Designing a minibinder against a mycobacterial WXG100 protein

A tryptophan in a loop between helices, the W of the W-x-G motif, is the signature residue of this site. The target is a WXG100 family type VII secretion target from Mycobacteriaceae, possibly one domain of it, and the binder is a 93-residue minibinder with two long helices. Nothing here has been made or assayed, so all structures and binding effects are predictions.

Target: MTVLHARFSEMIAAAERLIQGSEAVKSRYGSTKTDVEQLLQGSWKGIAPEVHTELWEDWDEGFELVQTAMTEMAMKIIAAAKDFRRASSEL

Starting binder: SKKDEEKLKDLFKTSREAKREQKKLKKLAKKLSALASANRRKIAKLIAKAKADDDDDDAKDLKRLLRLIRELDEIVAEISEAIDDAEEVLTKV

Folding the sequences together gives this model.
Amino acid sequence: MTVLHARFSEMIAAAERLIQGSEAVKSRYGSTKTDVEQLLQGSWKGIAPEVHTELWEDWDEGFELVQTAMTEMAMKIIAAAKDFRRASSEL
Amino acid sequence: SKKDEEKLKDLFKTSREAKREQKKLKKLAKKLSALASANRRKIAKLIAKAKADDDDDDAKDLKRLLRLIRELDEIVAEISEAIDDAEEVLTKV
Repeated sequence: MTVLHARFSEMIAAAERLIQGSEAVKSRYGSTKTDVEQLLQGSWKGIAPEVHTELWEDWDEGFELVQTAMTEMAMKIIAAAKDFRRASSEL
Repeated sequence: SKKDEEKLKDLFKTSREAKREQKKLKKLAKKLSALASANRRKIAKLIAKAKADDDDDDAKDLKRLLRLIRELDEIVAEISEAIDDAEEVLTKV
């Protein structure tokens, strides 16, 4: 295995970690959000819906943007890795 | 050669795009961390209010909610580690 082939593999592995990480993070966030919603629904007091709204609007938006950006970054790294491989095969 | 110039031009373009995306993701992660801090402060105020009103049930539920929010902090830390790993790989290109 050449040094150039090893670098390509490192770039692909980093992209795969971002994709797998995004999926794992999405699953954990979804599970945590479900736990919070069950907690708030178990309390029918007037304060629970207000707390839910104040907590999740900013988080949902921010979290979705981060998950999208992680996937986009992974795709950009893969594209760069393919270009790196092509350039390296001529060198 | 013209063929080699095109391949290098493509590599520079995709490398710059990947680095630009990494910087964007890093800024978004910082914004998410700031939102977590703001939300923790809001919950702390609600806990203090529930205690002042002698509402033990609300204070207990809010403390459980705060614990769940701290789990989200761990998720942000994992995202930050993944971003740093990708940055390290990109600096080698």

Each trial is built on the best design so far and compared with it, and substitutions carry forward only where stated. Substitutions always refer to the binder.

Trial 1, L25R, is predicted to weaken binding. Binder L25, in the first helix, rests on a nonpolar patch of target V66, A69, M70 and M73. Arginine gains a salt bridge to target E72 and a hydrogen bond to the A69 backbone but leaves the rest of the patch, apparently a poor trade for the lost hydrophobic contact.

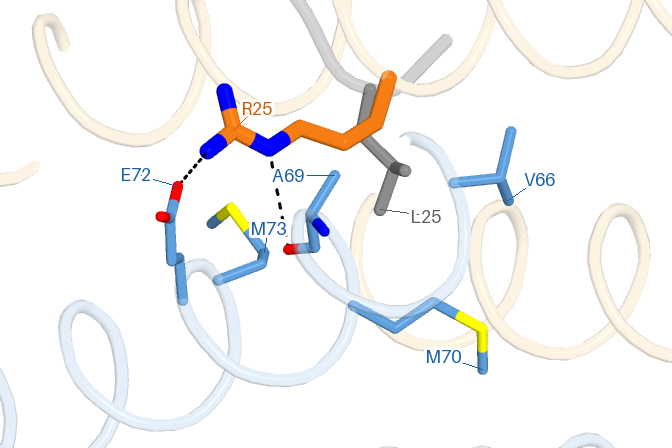
L25R near target V66, A69, M70, E72 and M73, with the old side chain gray, the new one orange and target residues blue. The close-ups each come from a single predicted structure, whose polar contacts are dashed; the text counts only contacts that most of the models share.

Trial 2, E21R, leaves predicted affinity about the same. One turn earlier, binder E21 lies against target E72 and M73. Arginine forms a salt bridge with E72 and exchanges M73 for K76, whose like charge may offset the gain.

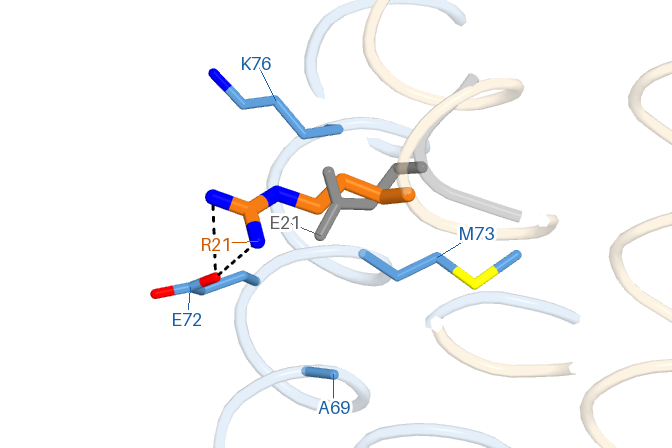
E21R with target A69, E72, M73 and K76.

Trial 3 pairs L35I with R40Q and scores level with the best design so far. Isoleucine keeps the leucine's contact with target D58 and adds W59, while neither side chain at binder position 40 holds a steady contact.

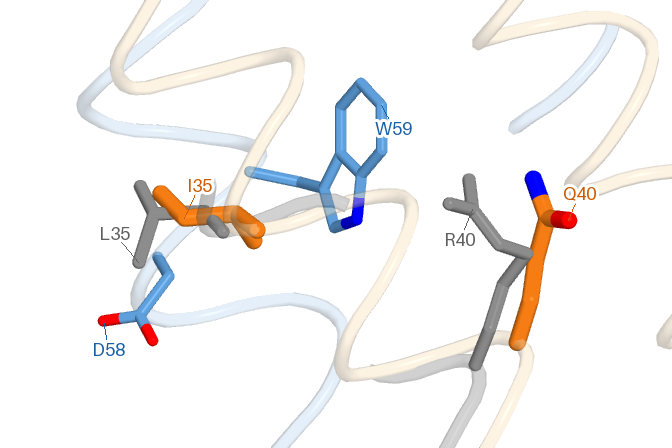
L35I and R40Q, with target D58 and W59.

With E21H, trial 4 is predicted to bind about as well. Histidine retains target E72 and M73 and also reaches K76. Since acidic, basic and aromatic side chains fare alike, the position seems tolerant.

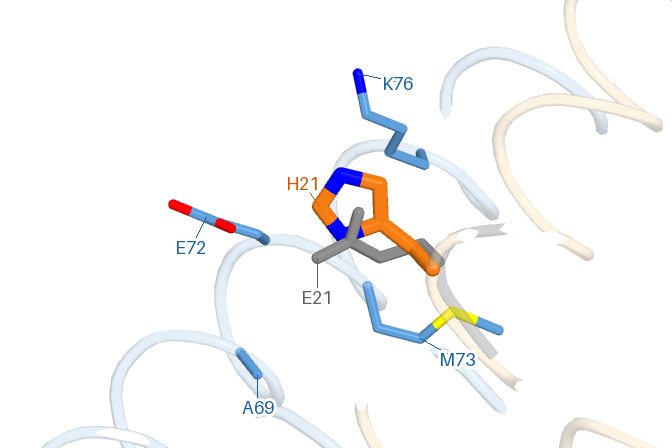
E21H beside target A69, E72, M73 and K76.

In trial 5, L25M makes no clear difference to predicted binding. Methionine loses target V66 but still covers A69, M70 and M73. Unlike arginine, it keeps the patch in nonpolar company, which probably explains why it is tolerated.

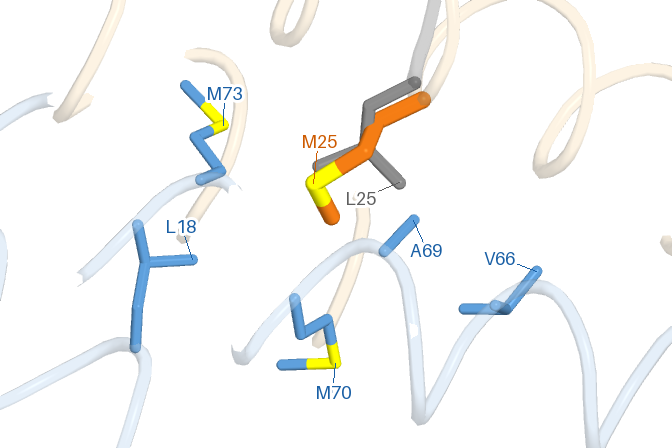
L25M among target L18, V66, A69, M70 and M73.

Trial 6 combines D10E and K92E, and predicted affinity holds steady. Binder position 10 goes from grazing target D83 and R86 to no lasting contact. Near the binder's C-terminus, K92 forms a salt bridge with target E10 and a backbone hydrogen bond to R7. Glutamate pairs with R7 instead but sits near the like-charged E10, so either charge finds a partner.

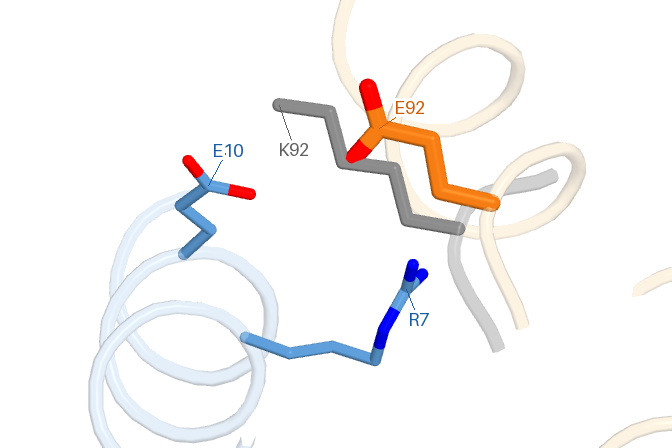
K92E with target R7 and E10.

Trial 7, L32I with L65F, is predicted to leave the complex about as stable. Binder L32 meets target W59, G62, F63 and V66, and isoleucine gives up W59. In the second helix, phenylalanine at 65 extends from target V36 to L39 and the motif tryptophan, W44. The loss and gain may cancel, or both may be minor.

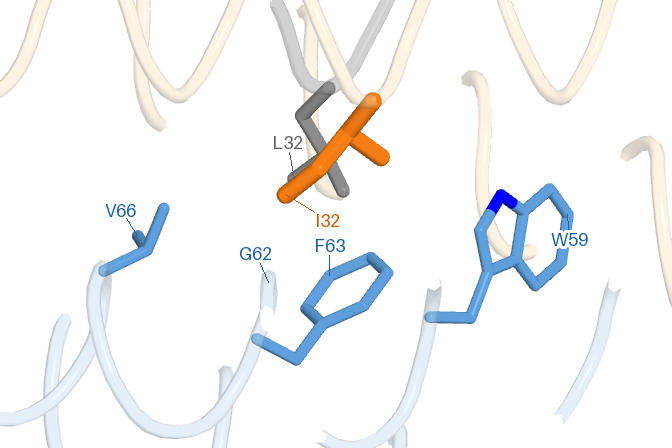
L32I against target W59, G62, F63 and V66.

For T14R and L90I in trial 8, predicted binding is essentially unchanged. Arginine turns the threonine's hydrogen bond to target D83 into a salt bridge, keeping A80 but losing A79. Isoleucine at 90 settles against target I77, which leucine only brushes.

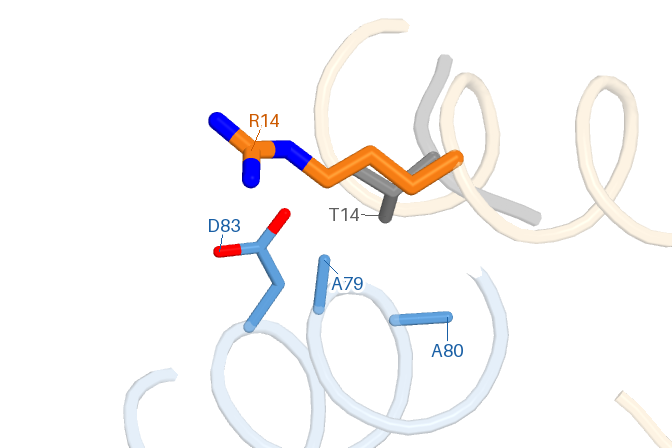
T14R near target A79, A80 and D83.

Trial 9, E17D plus E78K, scores on a par with the best design so far. The shorter aspartate loses the salt bridge to target K76, and lysine at 78 loses the one to target R28. Neither ion pair seems essential here, perhaps because water competes for surface charges.

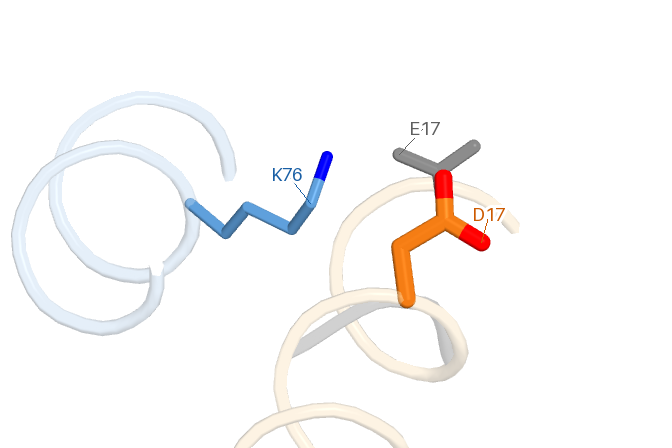
E17D beside target K76.

Trial 10 brings D57E and V93L, and predicted affinity rises. Position 57, early in the second helix, loses its salt bridge to target K45. At the binder's last residue, valine touches target M11, while the longer leucine also reaches F84. That added hydrophobic contact is the likelier cause, though the substitutions are not tested apart. Both carry forward.

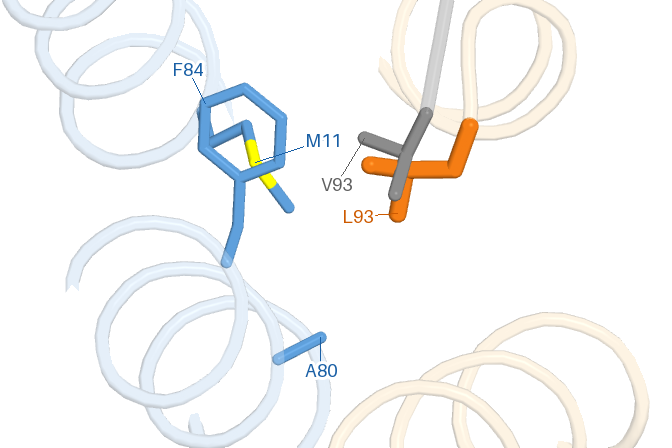
V93L with target M11, A80 and F84.

Trial 11, I75A with K92R, has no appreciable effect on predicted binding. Arginine preserves the lysine's interactions with target R7 and E10. Alanine largely withdraws from target V25, R28 and F63, and the contacts do not explain why this costs so little.

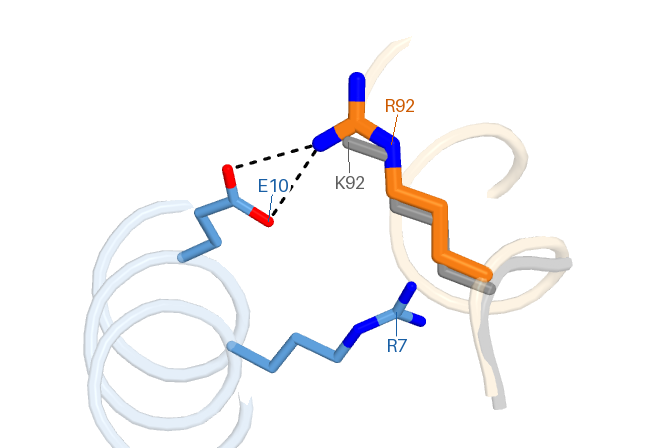
K92R next to target R7 and E10.

In trial 12, D61K and I79T together are predicted to destabilize the complex. Lysine at 61 touches target L39 and W44, as aspartate does. Binder I79 lies against target V25, V66 and M70, of which the smaller, polar threonine keeps only M70. This retreat from a hydrophobic surface plausibly accounts for the drop, but it is not isolated.

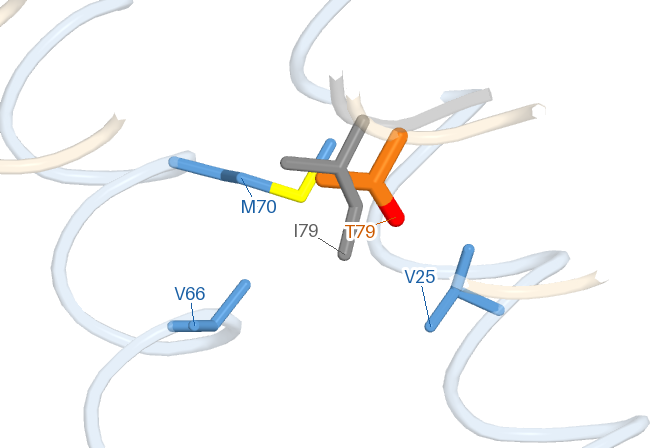
I79T facing target V25, V66 and M70.

Trial 13, L25I with D61K, is predicted to bind far better. Isoleucine covers target A69, M70 and M73 and releases V66. Lysine stays against target L39 and W44 and now donates a hydrogen bond to the backbone of S43 in the loop. Elsewhere, binder F12 meets target F84, while T14 loses its hydrogen bond to D83.

Neither substitution can take the credit alone. Methionine at 25 touches the same residues without benefit, and D61K also appears in the unfavorable trial 12, where it lacks the S43 bond. The branched isoleucine and the loop bond may together seat the helices better. Both substitutions are kept.

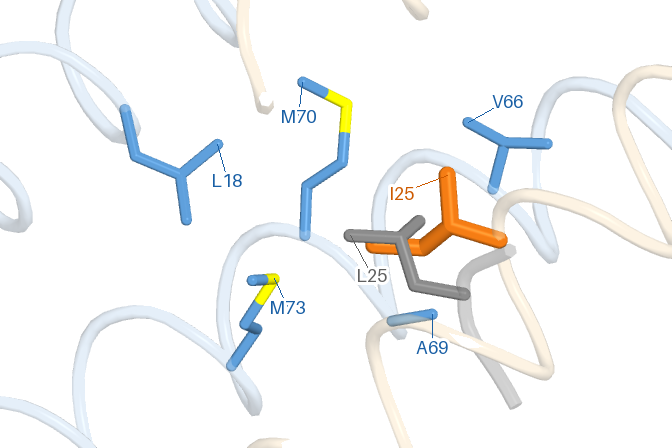
L25I amid target L18, V66, A69, M70 and M73.

Predicted affinity falls in trial 14, which makes E17K and L35E. Lysine at 17 still touches target K76 but replaces a salt bridge with like charges. Glutamate at 35 leaves target D58 and scarcely reaches W59, both of which leucine contacts. Repulsion from K76, repulsion from D58 or the lost nonpolar contact could each contribute.

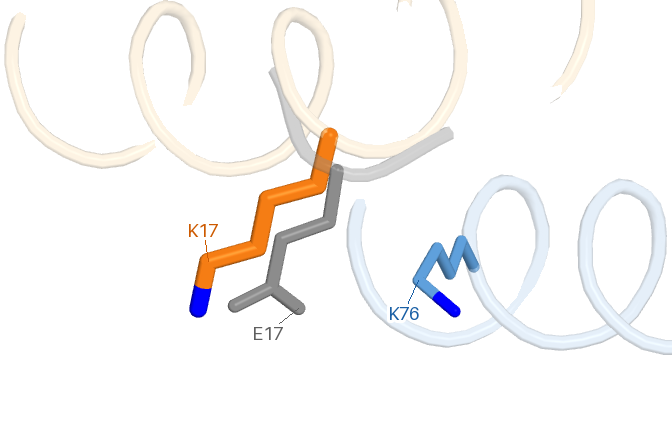
E17K beside target K76.

Trial 15, A18S with L90F, scores below the best design so far. Binder A18 sits against target K76, whereas serine only skims M73, K76 and I77. Phenylalanine at 90 spreads from target I77 to M11 and A80, but binder L11 and F12 lose target A87 and F84, respectively. The ring may push the helices out of place, or the hydroxyl may suit its surroundings poorly.

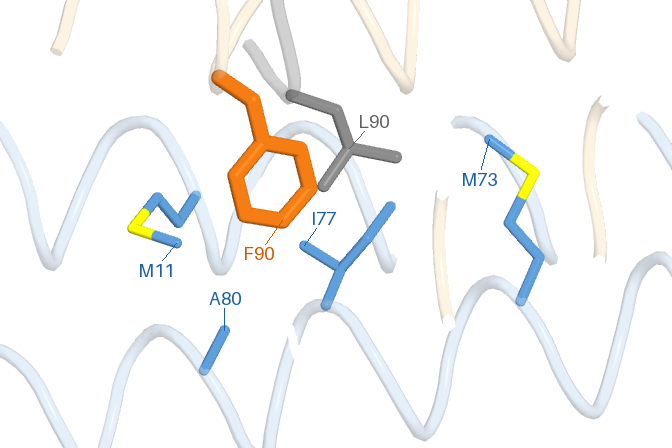
L90F among target M11, M73, I77 and A80.

Trial 16 introduces S15M and E78V and is predicted to bind worse. Methionine at 15, like serine, hardly reaches target A80. Valine at 78 exchanges the salt bridge with target R28 for contact with V25. That bridge is lost harmlessly in trial 9, so the cause may lie elsewhere, perhaps in binder L11 and F12 again slipping off target A87 and F84.

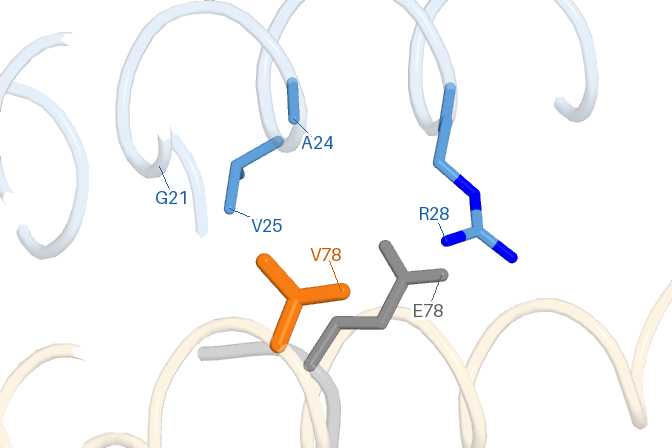
E78V with target G21, A24, V25 and R28.

A18L, alone in trial 17, is predicted to weaken binding sharply. Leucine adds target M73 and I77 to the alanine's contact with K76, yet binder L11, F12 and T14 lose target A87, F84 and K76, respectively. The helices probably approach too closely here for a large side chain, which then acts as a wedge.

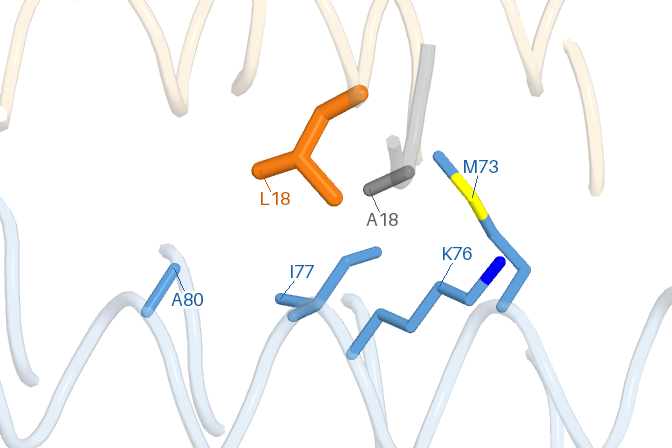
A18L against target M73, K76, I77 and A80.

Trial 18, N39W, is predicted to strengthen binding. Binder N39, late in the first helix, hydrogen-bonds to target H52 and touches L55. Tryptophan gives up that bond and lies across T53, L55 and W56, while binder A38 and L46 gain target L55 and E50. Although binder K42 and L65 lose some contacts, the surface buried by the broad ring appears to outweigh them. The substitution is kept.

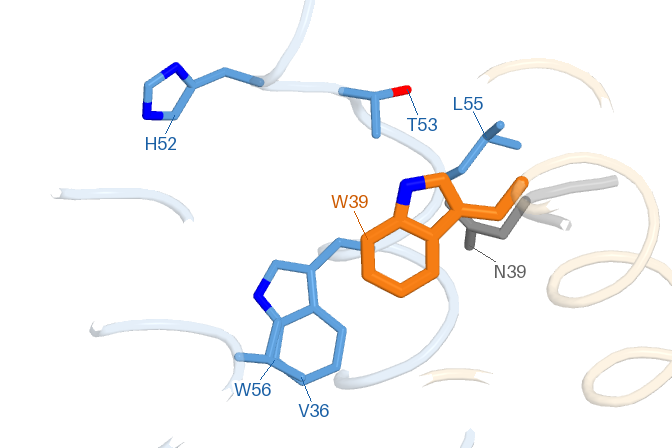
N39W with target V36, H52, T53, L55 and W56.

The best design overall carries L25I, N39W, D57E, D61K and V93L. It is predicted to bind far better than the starting binder, and its interface is modelled with confidence.

Final binder: SKKDEEKLKDLFKTSREAKREQKKIKKLAKKLSALASAWRRKIAKLIAKAKADDDDEDAKKLKRLLRLIRELDEIVAEISEAIDDAEEVLTKL

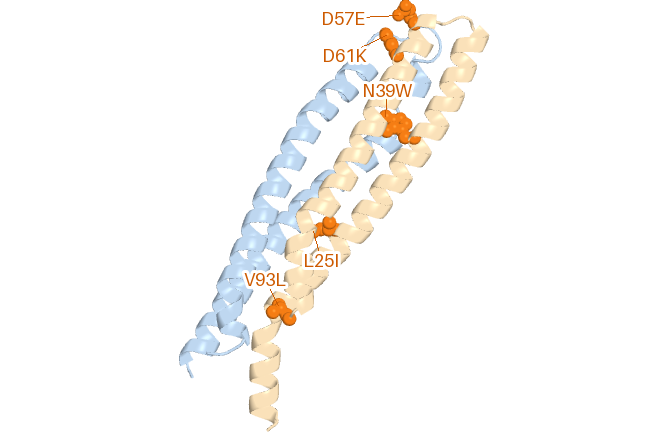
The final complex, with the target pale blue, the binder pale orange and side chains that differ from the start as orange spheres.

The predictions favor a binder that lays nonpolar side chains along the target's helices. These include isoleucine at 25 against target A69, M70 and M73, isoleucine at 79 against F63 and V66, tryptophan at 39 over L55 and W56, and leucine at 93 against M11 and F84. Binder L32, L35 and L72 surround target W59, L11 and F12 meet F84, and K61 reaches the W44 loop. The support for I25, K61, I79 and L93 comes from paired substitutions.

Position 18 is best kept as alanine, and leucine there is the clearest thing to avoid, followed by arginine at 25. Paired trials also caution against threonine at 79, phenylalanine at 90, and charges at 17 and 35 that match their target neighbors. Positions 21 and 92 accept either charge, and new salt bridges alone bring no predicted gain in these trials.